Reading a minibinder interface on an AraC/XylS-type domain

The target, an HTH araC/xylS-type domain-containing protein from Balneolaceae: MSREQVDISHSIDILKSNLSEIARVSEWAGLMGYRCPKKFARKFLRHFSCRPQTYLVYVRIKSISHELRSEKKSNFEIARKYGIPDEIALNKFINYHLNCSPTDLKYMPEKKLEEKVEIFGSKVR

The starting design, a 70-residue minibinder: QEPELSEEEFLAELDELEDLFYTMVFRNPGYSEEQIRRFVERNAKSPEAREEMIRMVDRFFNGESAYPNQ

Computed backbone of the complex, before any changes:
Amino acid sequence: MSREQVDISHSIDILKSNLSEIARVSEWAGLMGYRCPKKFARKFLRHFSCRPQTYLVYVRIKSISHELRSEKKSNFEIARKYGIPDEIALNKFINYHLNCSPTDLKYMPEKKLEEKVEIFGSKVR
Amino acid sequence: QEPELSEEEFLAELDELEDLFYTMVFRNPGYSEEQIRRFVERNAKSPEAREEMIRMVDRFFNGESAYPNQ
Repeated sequence: MSREQVDISHSIDILKSNLSEIARVSEWAGLMGYRCPKKFARKFLRHFSCRPQTYLVYVRIKSISHELRSEKKSNFEIARKYGIPDEIALNKFINYHLNCSPTDLKYMPEKKLEEKVEIFGSKVR
Repeated sequence: QEPELSEEEFLAELDELEDLFYTMVFRNPGYSEEQIRRFVERNAKSPEAREEMIRMVDRFFNGESAYPNQ
């Protein structure tokens, strides 16, 4: 029995509105009503011309960077919000994708941050 | 314009493998490099996906960024 699937065109808005619950493509696909993450990934690719895994990481990196710079939450609180167990794992996540630390992201000039995040986003394929 | 089915299937496979890899390294850490390599060897269905994932594992465990041109 199929459940109603959400139109793929809404996938990015759903992701951005549920970043505390979506840390994996499988979780994203589940919220969109897909039983099979591969089917979700194919539809996403066909519609947006990019892989959902790389787009997911891109959105998470952007959101985490914003929260780090806002100074409203500790690094630990931010990690936990995004399903990351602690500050050490958050540091590894940021370092792996952006080659810098959470502290670097917090204090770098906005233009430099935009450049780093945009370069990362341009490598979606 | 649609990508070819074989390319589409390759990219979907990468998504699945990368999703699991990120879980093993960022959400539930404690897996060794060898355990993750064995995971890739056992679960990648295509040689192309296997090769790409092994490169990702190597980059991660060598302390390299995901996108070394940055």

The site has a basic stretch, including target R24, K38, R42, R46 and R51, and an aromatic patch around target F93, Y96 and H97. The binder's first helix spans both, with help from its third helix and closing loop. All structures and binding effects here are inferred by computation, and none has been measured. Each candidate carries edits to binder residues and is compared with the incumbent, the best design so far.

What does L14→D do in the first helix?

Prediction: binding is much weaker, and the starting design stays. The leucine only grazes target R51, and with aspartate the model cannot place the binder reliably. An acid near an arginine sounds attractive, but aspartate is a poor helix former, and the leucine may support the binder's own fold.

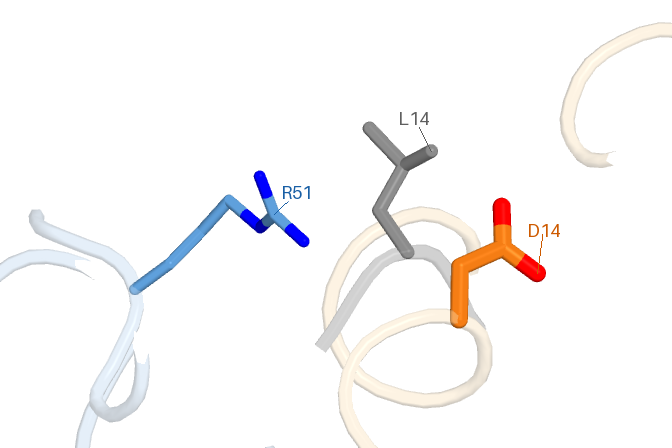
L14→D beside target R51, with the old side chain gray, the new one orange and the target blue. Here and below, any dashes link polar atoms that lie close in one sampled model; the discussion ignores those that don't recur across predictions.

How does F60→R fare in the third helix?

Prediction: binding weakens, so the edit is dropped. The phenylalanine rests against target Y96, while the arginine version has no dependable docked position. A flexible, charged chain is probably a poor substitute for a nonpolar ring here.

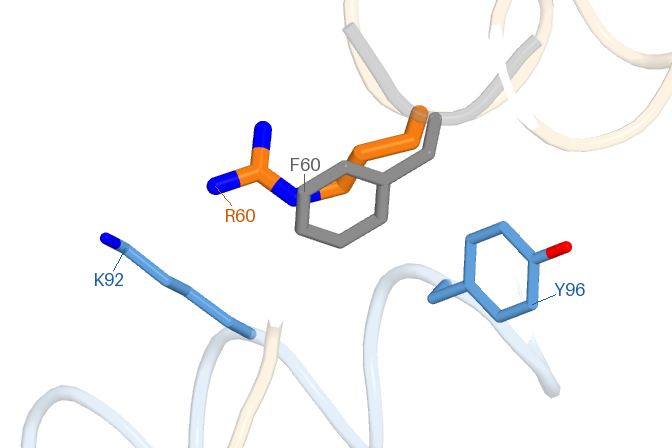
F60→R with target K92 and Y96.

What comes of E9→D + L14→M?

Prediction: binding is about the same, and the incumbent stands. Binder D9 forms a salt bridge with target R42 where glutamate had no steady partner, but binder E8 stops packing against target R46. Methionine brushes target R51 as leucine did, suggesting that a similar hydrophobic chain is acceptable at 14.

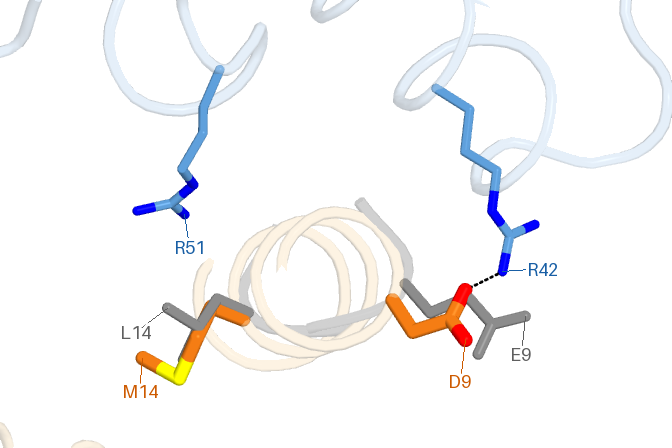
E9→D + L14→M with target R42 and R51.

And L14→S + D15→M?

Prediction: this pair binds more weakly and is set aside. Binder D15 lies against target R51, P52 and Q53, making a salt bridge to the arginine and a hydrogen bond to the glutamine's backbone. Methionine can do neither, and serine removes hydrophobic bulk at 14. No reliable complex emerges, and either edit could be responsible.

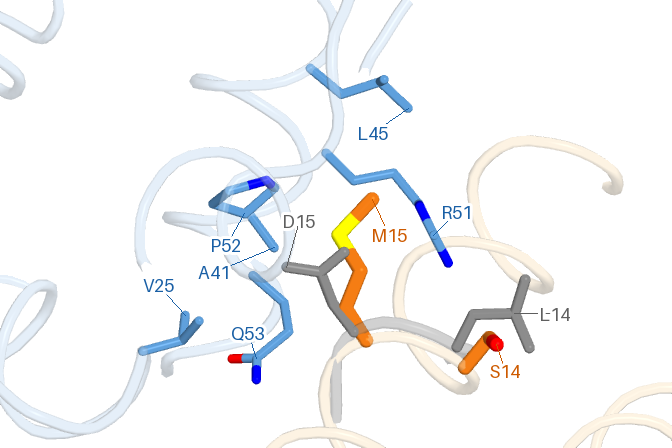
L14→S + D15→M with target residues including R51, P52 and Q53.

Where does E2→D + E7→L + Y22→L + F26→L lead?

Prediction: to weaker binding, with the incumbent unchanged. Binder E2 and E7 have no steady partners, but Y22 touches target Q53, V57 and H97, hydrogen bonding to the histidine, and F26 nestles among target K92, F93, Y96 and H97. The candidate's placement is uncertain. Losing the broad aromatic faces is the likeliest cause, though no edit is isolated.

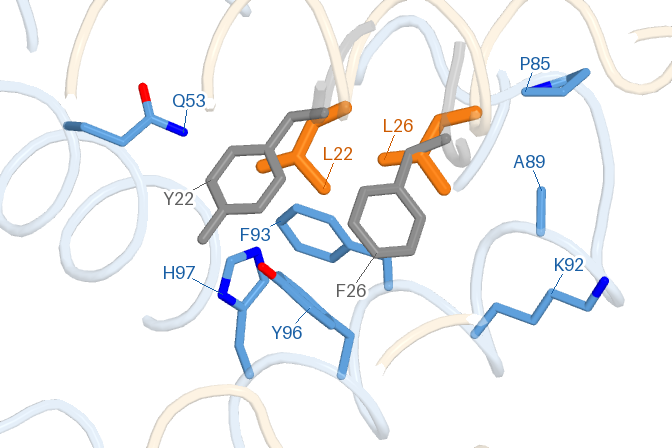
Y22→L and F26→L with target residues including F93, Y96 and H97.

What should we expect of L14→R + Y22→Q?

Prediction: binding is weaker, and neither edit is kept. Arginine brings positive charge near target R51, while glutamine can hydrogen bond but lacks the ring that covered target V57 and H97. Both are plausible liabilities, but without a trustworthy model of the complex they remain guesses.

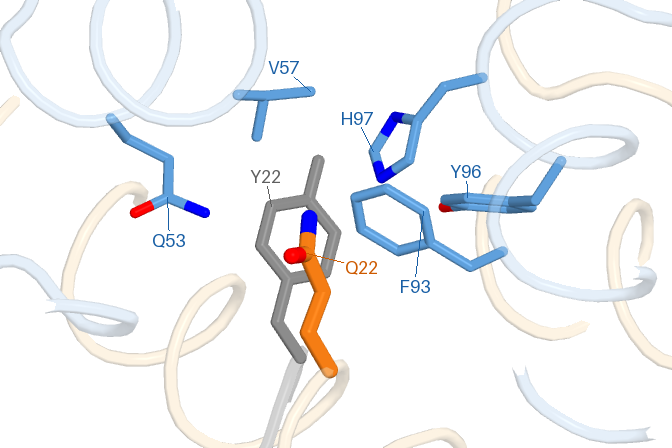
Y22→Q with target residues including Q53, V57 and H97.

What happens with S65→P in the closing loop?

Prediction: binding is stronger, and this candidate becomes the incumbent. Serine skims target N95, Y96 and N99, and proline skims only Y96. Elsewhere, binder Y22 trades packing on target Q53 for F93, and binder M56 gains a backbone hydrogen bond to target Y96. Proline restricts the backbone, so it may help by holding the loop in a useful shape.

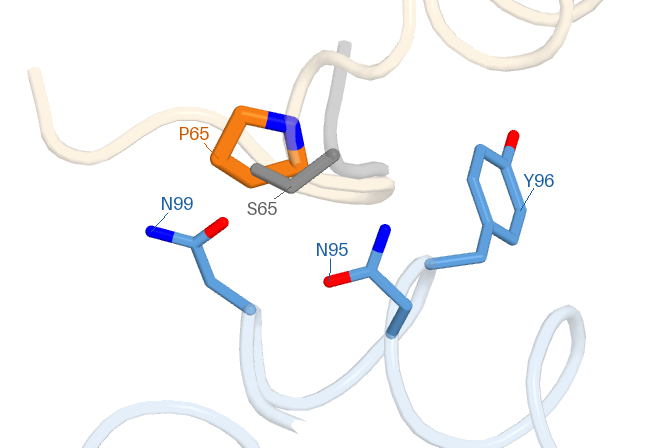
S65→P with target N95, Y96 and N99.

How about F10→R + E16→H?

Prediction: binding strengthens, and both edits are carried forward. Position 10 has no steady target contact before or after. At 16, a salt bridge to target K38 gives way to histidine packing against that lysine. Binder E8 gains packing on target R42, while binder L11 leaves target R51 and the M56 hydrogen bond disappears. These shifts do not clearly explain the gain.

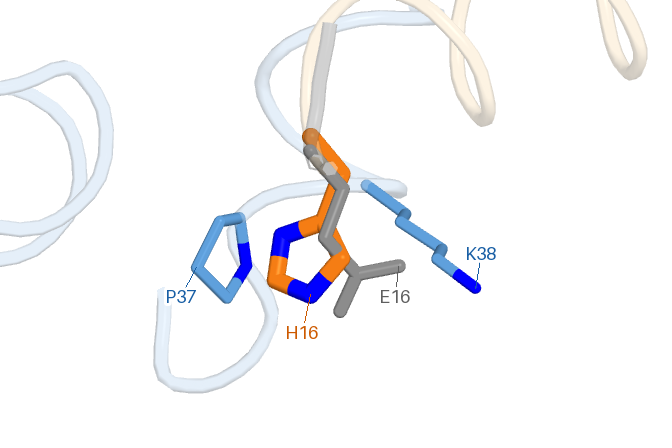
E16→H with target P37 and K38.

What is the effect of A12→D?

Prediction: there is little change in binding, so alanine stays. Aspartate keeps alanine's packing on target R42 and adds a salt bridge. Binder L11, F21 and M56 gain contacts, but E8 and L14 lose packing, and D15 loses its hydrogen bond to the backbone of target Q53. The gains and losses may simply cancel.

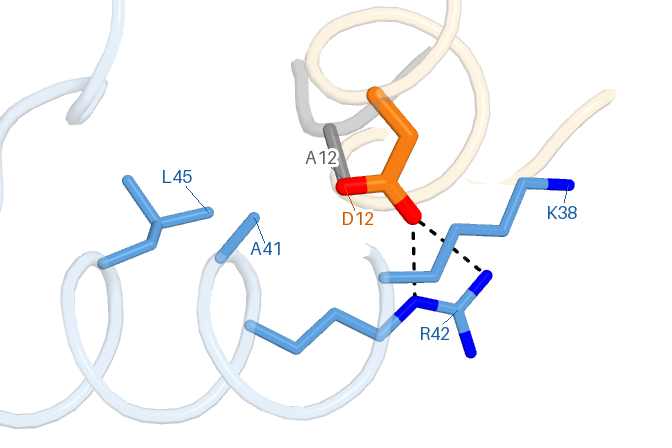
A12→D with target K38, A41, R42 and L45.

What follows from L14→W + D15→N?

Prediction: binding falls off sharply, and the incumbent remains. Binder L14 now packs against target R51, and D15 pairs with that arginine's charge. Tryptophan adds considerable bulk, while asparagine keeps aspartate's shape without its charge. The binder finds no convincing position, perhaps through crowding, the missing salt bridge or both.

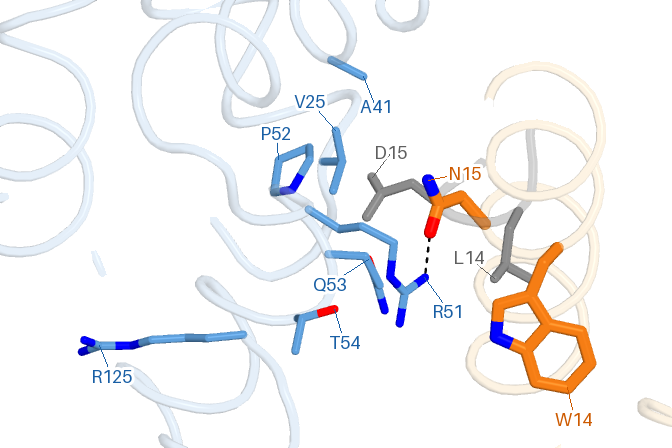
L14→W + D15→N with target residues including R51, P52 and Q53.

What does D15→H do on its own?

Prediction: binding is much weaker, and aspartate is retained. The model no longer settles on a credible complex. This edit isolates position 15, where a small carboxylate can both pair with target R51 and accept a hydrogen bond from the backbone of target Q53. The larger, mostly neutral histidine presumably cannot, which also fits the results with methionine and asparagine.

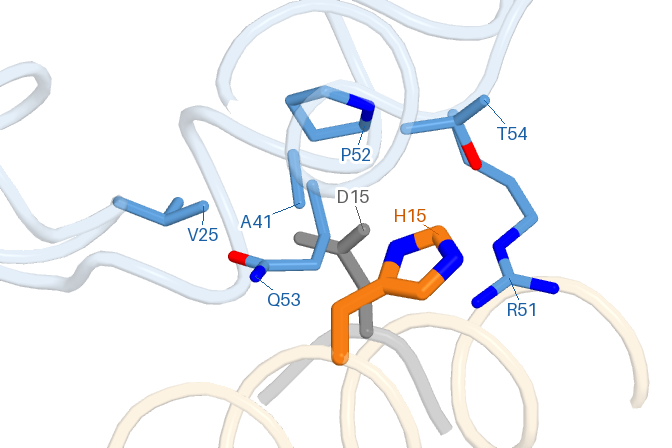
D15→H with target residues including R51, P52 and Q53.

How does E18→N + A66→G turn out?

Prediction: far weaker binding rules this candidate out. Binder E18 forms a salt bridge with target R51 and touches Q53, while binder A66 packs on target Y96 and hydrogen bonds to it, backbone to backbone. Asparagine removes the charge, and glycine probably loosens the loop. The resulting arrangement is too uncertain to show which matters more.

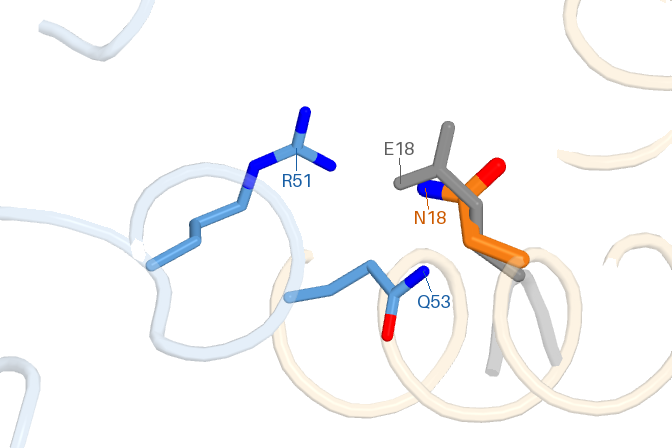
E18→N with target R51 and Q53.

What about E9→D + L14→K + D19→E + Y22→F?

Prediction: binding is much weaker, and the edits are discarded. D9 pairs with target R42, but K14 sets its positive charge beside target R51. E19 makes a salt bridge to target R24 and a hydrogen bond to S26, yet loses aspartate's bonds to the backbone of target V25 and S26. F22 still packs but cannot hydrogen bond to target H97, which binder F26 also leaves. Repulsion and lost hydrogen bonds may outweigh the new ion pairs.

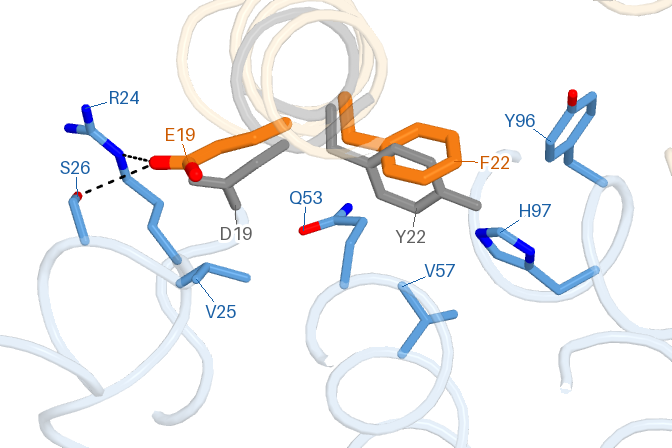
D19→E and Y22→F with target residues including R24, V25, S26 and H97.

What does L20→S + T23→D + R27→L + N69→L bring?

Prediction: binding is stronger, and the whole set enters the incumbent. Binder R27 sat near the like charge of target R24, though it paired with target E27. Leucine instead packs on target A23 and R24, and D23 replaces threonine's hydrogen bond to R24 with a salt bridge. Position 20 still only grazes R24, and 69 has no steady partner. Binder Y22 leaves target H97 and hydrogen bonds to R60. Relief of repulsion is a reasonable explanation, but no edit earns credit alone.

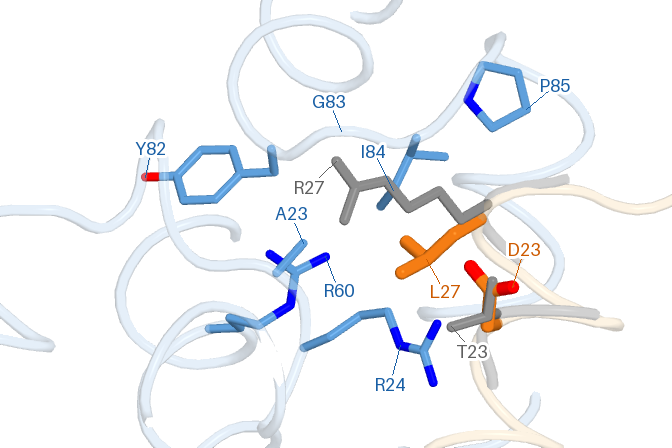
T23→D and R27→L with target residues including A23 and R24.

What does Y67→F change?

Prediction: binding is essentially unchanged, and tyrosine stays. Either ring lies against target F120 and K123, so the hydroxyl appears to contribute little.

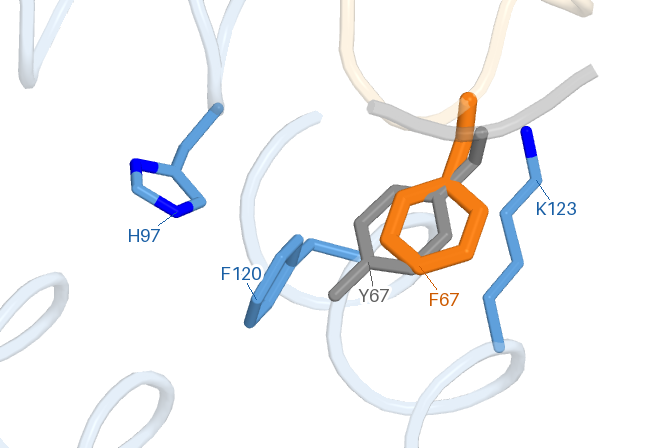
Y67→F with target H97, F120 and K123.

How does D19→E + Y22→H + A66→P + Y67→F compare?

Prediction: it binds more weakly, leaving the incumbent in place. E19 keeps the hydrogen bond to the backbone of target V25 but loses target R24. H22 touches target V57 and H97, giving up F93 and R60. P66, which has no backbone NH to donate, loses steady contact with target Y96 and H97, and F67 slips off target F120. The cost may be spread across these positions.

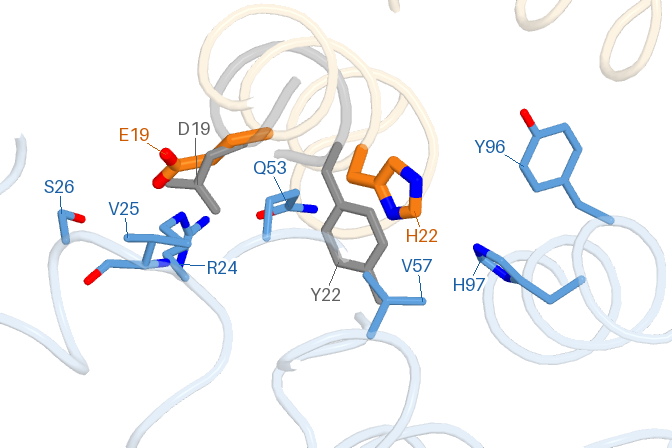
D19→E and Y22→H with target residues including R24, V25, V57 and H97.

And if the edits are E9→D + Y67→F?

Prediction: binding holds about level, so the incumbent continues. D9 again pairs with target R42, and F67 preserves the packing on target F120 and K123. Binder Y22 switches its hydrogen bond from target R60 back to H97. As before, an added salt bridge to R42 brings no evident benefit.

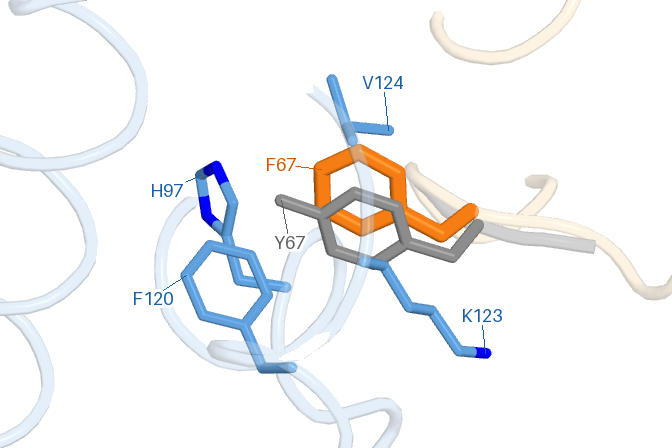
Y67→F with target H97, F120, K123 and V124.

What results from L11→F + D19→N + Y22→L + P29→V?

Prediction: binding weakens greatly, and none of these is adopted. F11 keeps target L45 and reaches R51, while V29 touches target P85 as proline did. N19 retains the hydrogen bond to the backbone of target V25 but loses the salt bridge to R24. L22 abandons target V57, F93 and R60, touching only Q53. The losses at 19 and 22 are the likeliest causes.

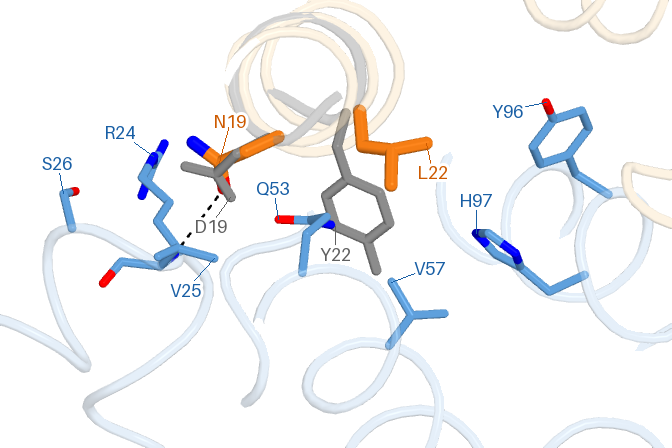
D19→N and Y22→L with target residues including R24, V25, Q53 and V57.

What does D23→N do?

Prediction: binding hardly moves, and aspartate stays. Asparagine still packs against target R24, without the salt bridge. That charge therefore seems dispensable, and the earlier gain that included T23→D probably owes little to it.

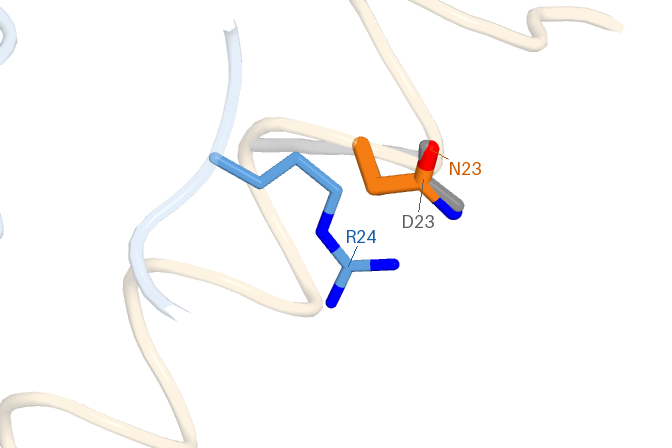
D23→N with target R24.

The best design overall carries F10→R + E16→H + L20→S + T23→D + R27→L + S65→P + N69→L. Its interface is modelled with confidence, and its predicted binding is much stronger than that of the starting design.

Its sequence: QEPELSEEERLAELDHLEDSFYDMVFLNPGYSEEQIRRFVERNAKSPEAREEMIRMVDRFFNGEPAYPLQ

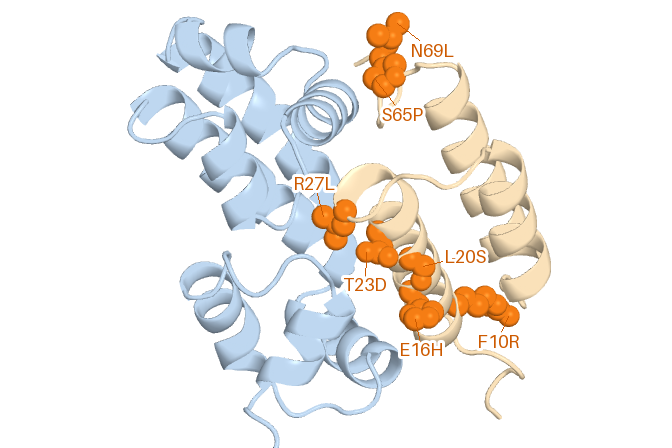
The final complex, with the target pale blue, the binder pale orange and side chains that differ from the start as orange spheres.

What does this target want from a binder? Along the basic stretch, the predictions favor precisely placed acids, most clearly binder D15 against target R51 and the backbone of Q53. Binder E18 beside target R51 and D19 beside target R24 and V25 also look worth keeping, though they were changed only in combination. Position 14 suits a medium hydrophobic chain, leucine or methionine, and leucine at 27 fits against target A23 and R24.

At the aromatic patch, the predictions favor rings: binder Y22 against target V57 and F93 with its hydroxyl free to hydrogen bond, F26 among target K92, F93, Y96 and H97, and F60 on target Y96. The closing loop does best with proline at 65, alanine at 66 for the backbone bond to target Y96, and either tyrosine or phenylalanine at 67.

They argue against replacing D15, putting a charge at 14 or arginine at 60 and, less certainly, removing the rings at 22 and 26 or placing positive charge beside target R24. Salt bridges from binder positions 9, 12 and 23 offer little predicted gain, so where an acid sits appears to matter more than how many the binder carries.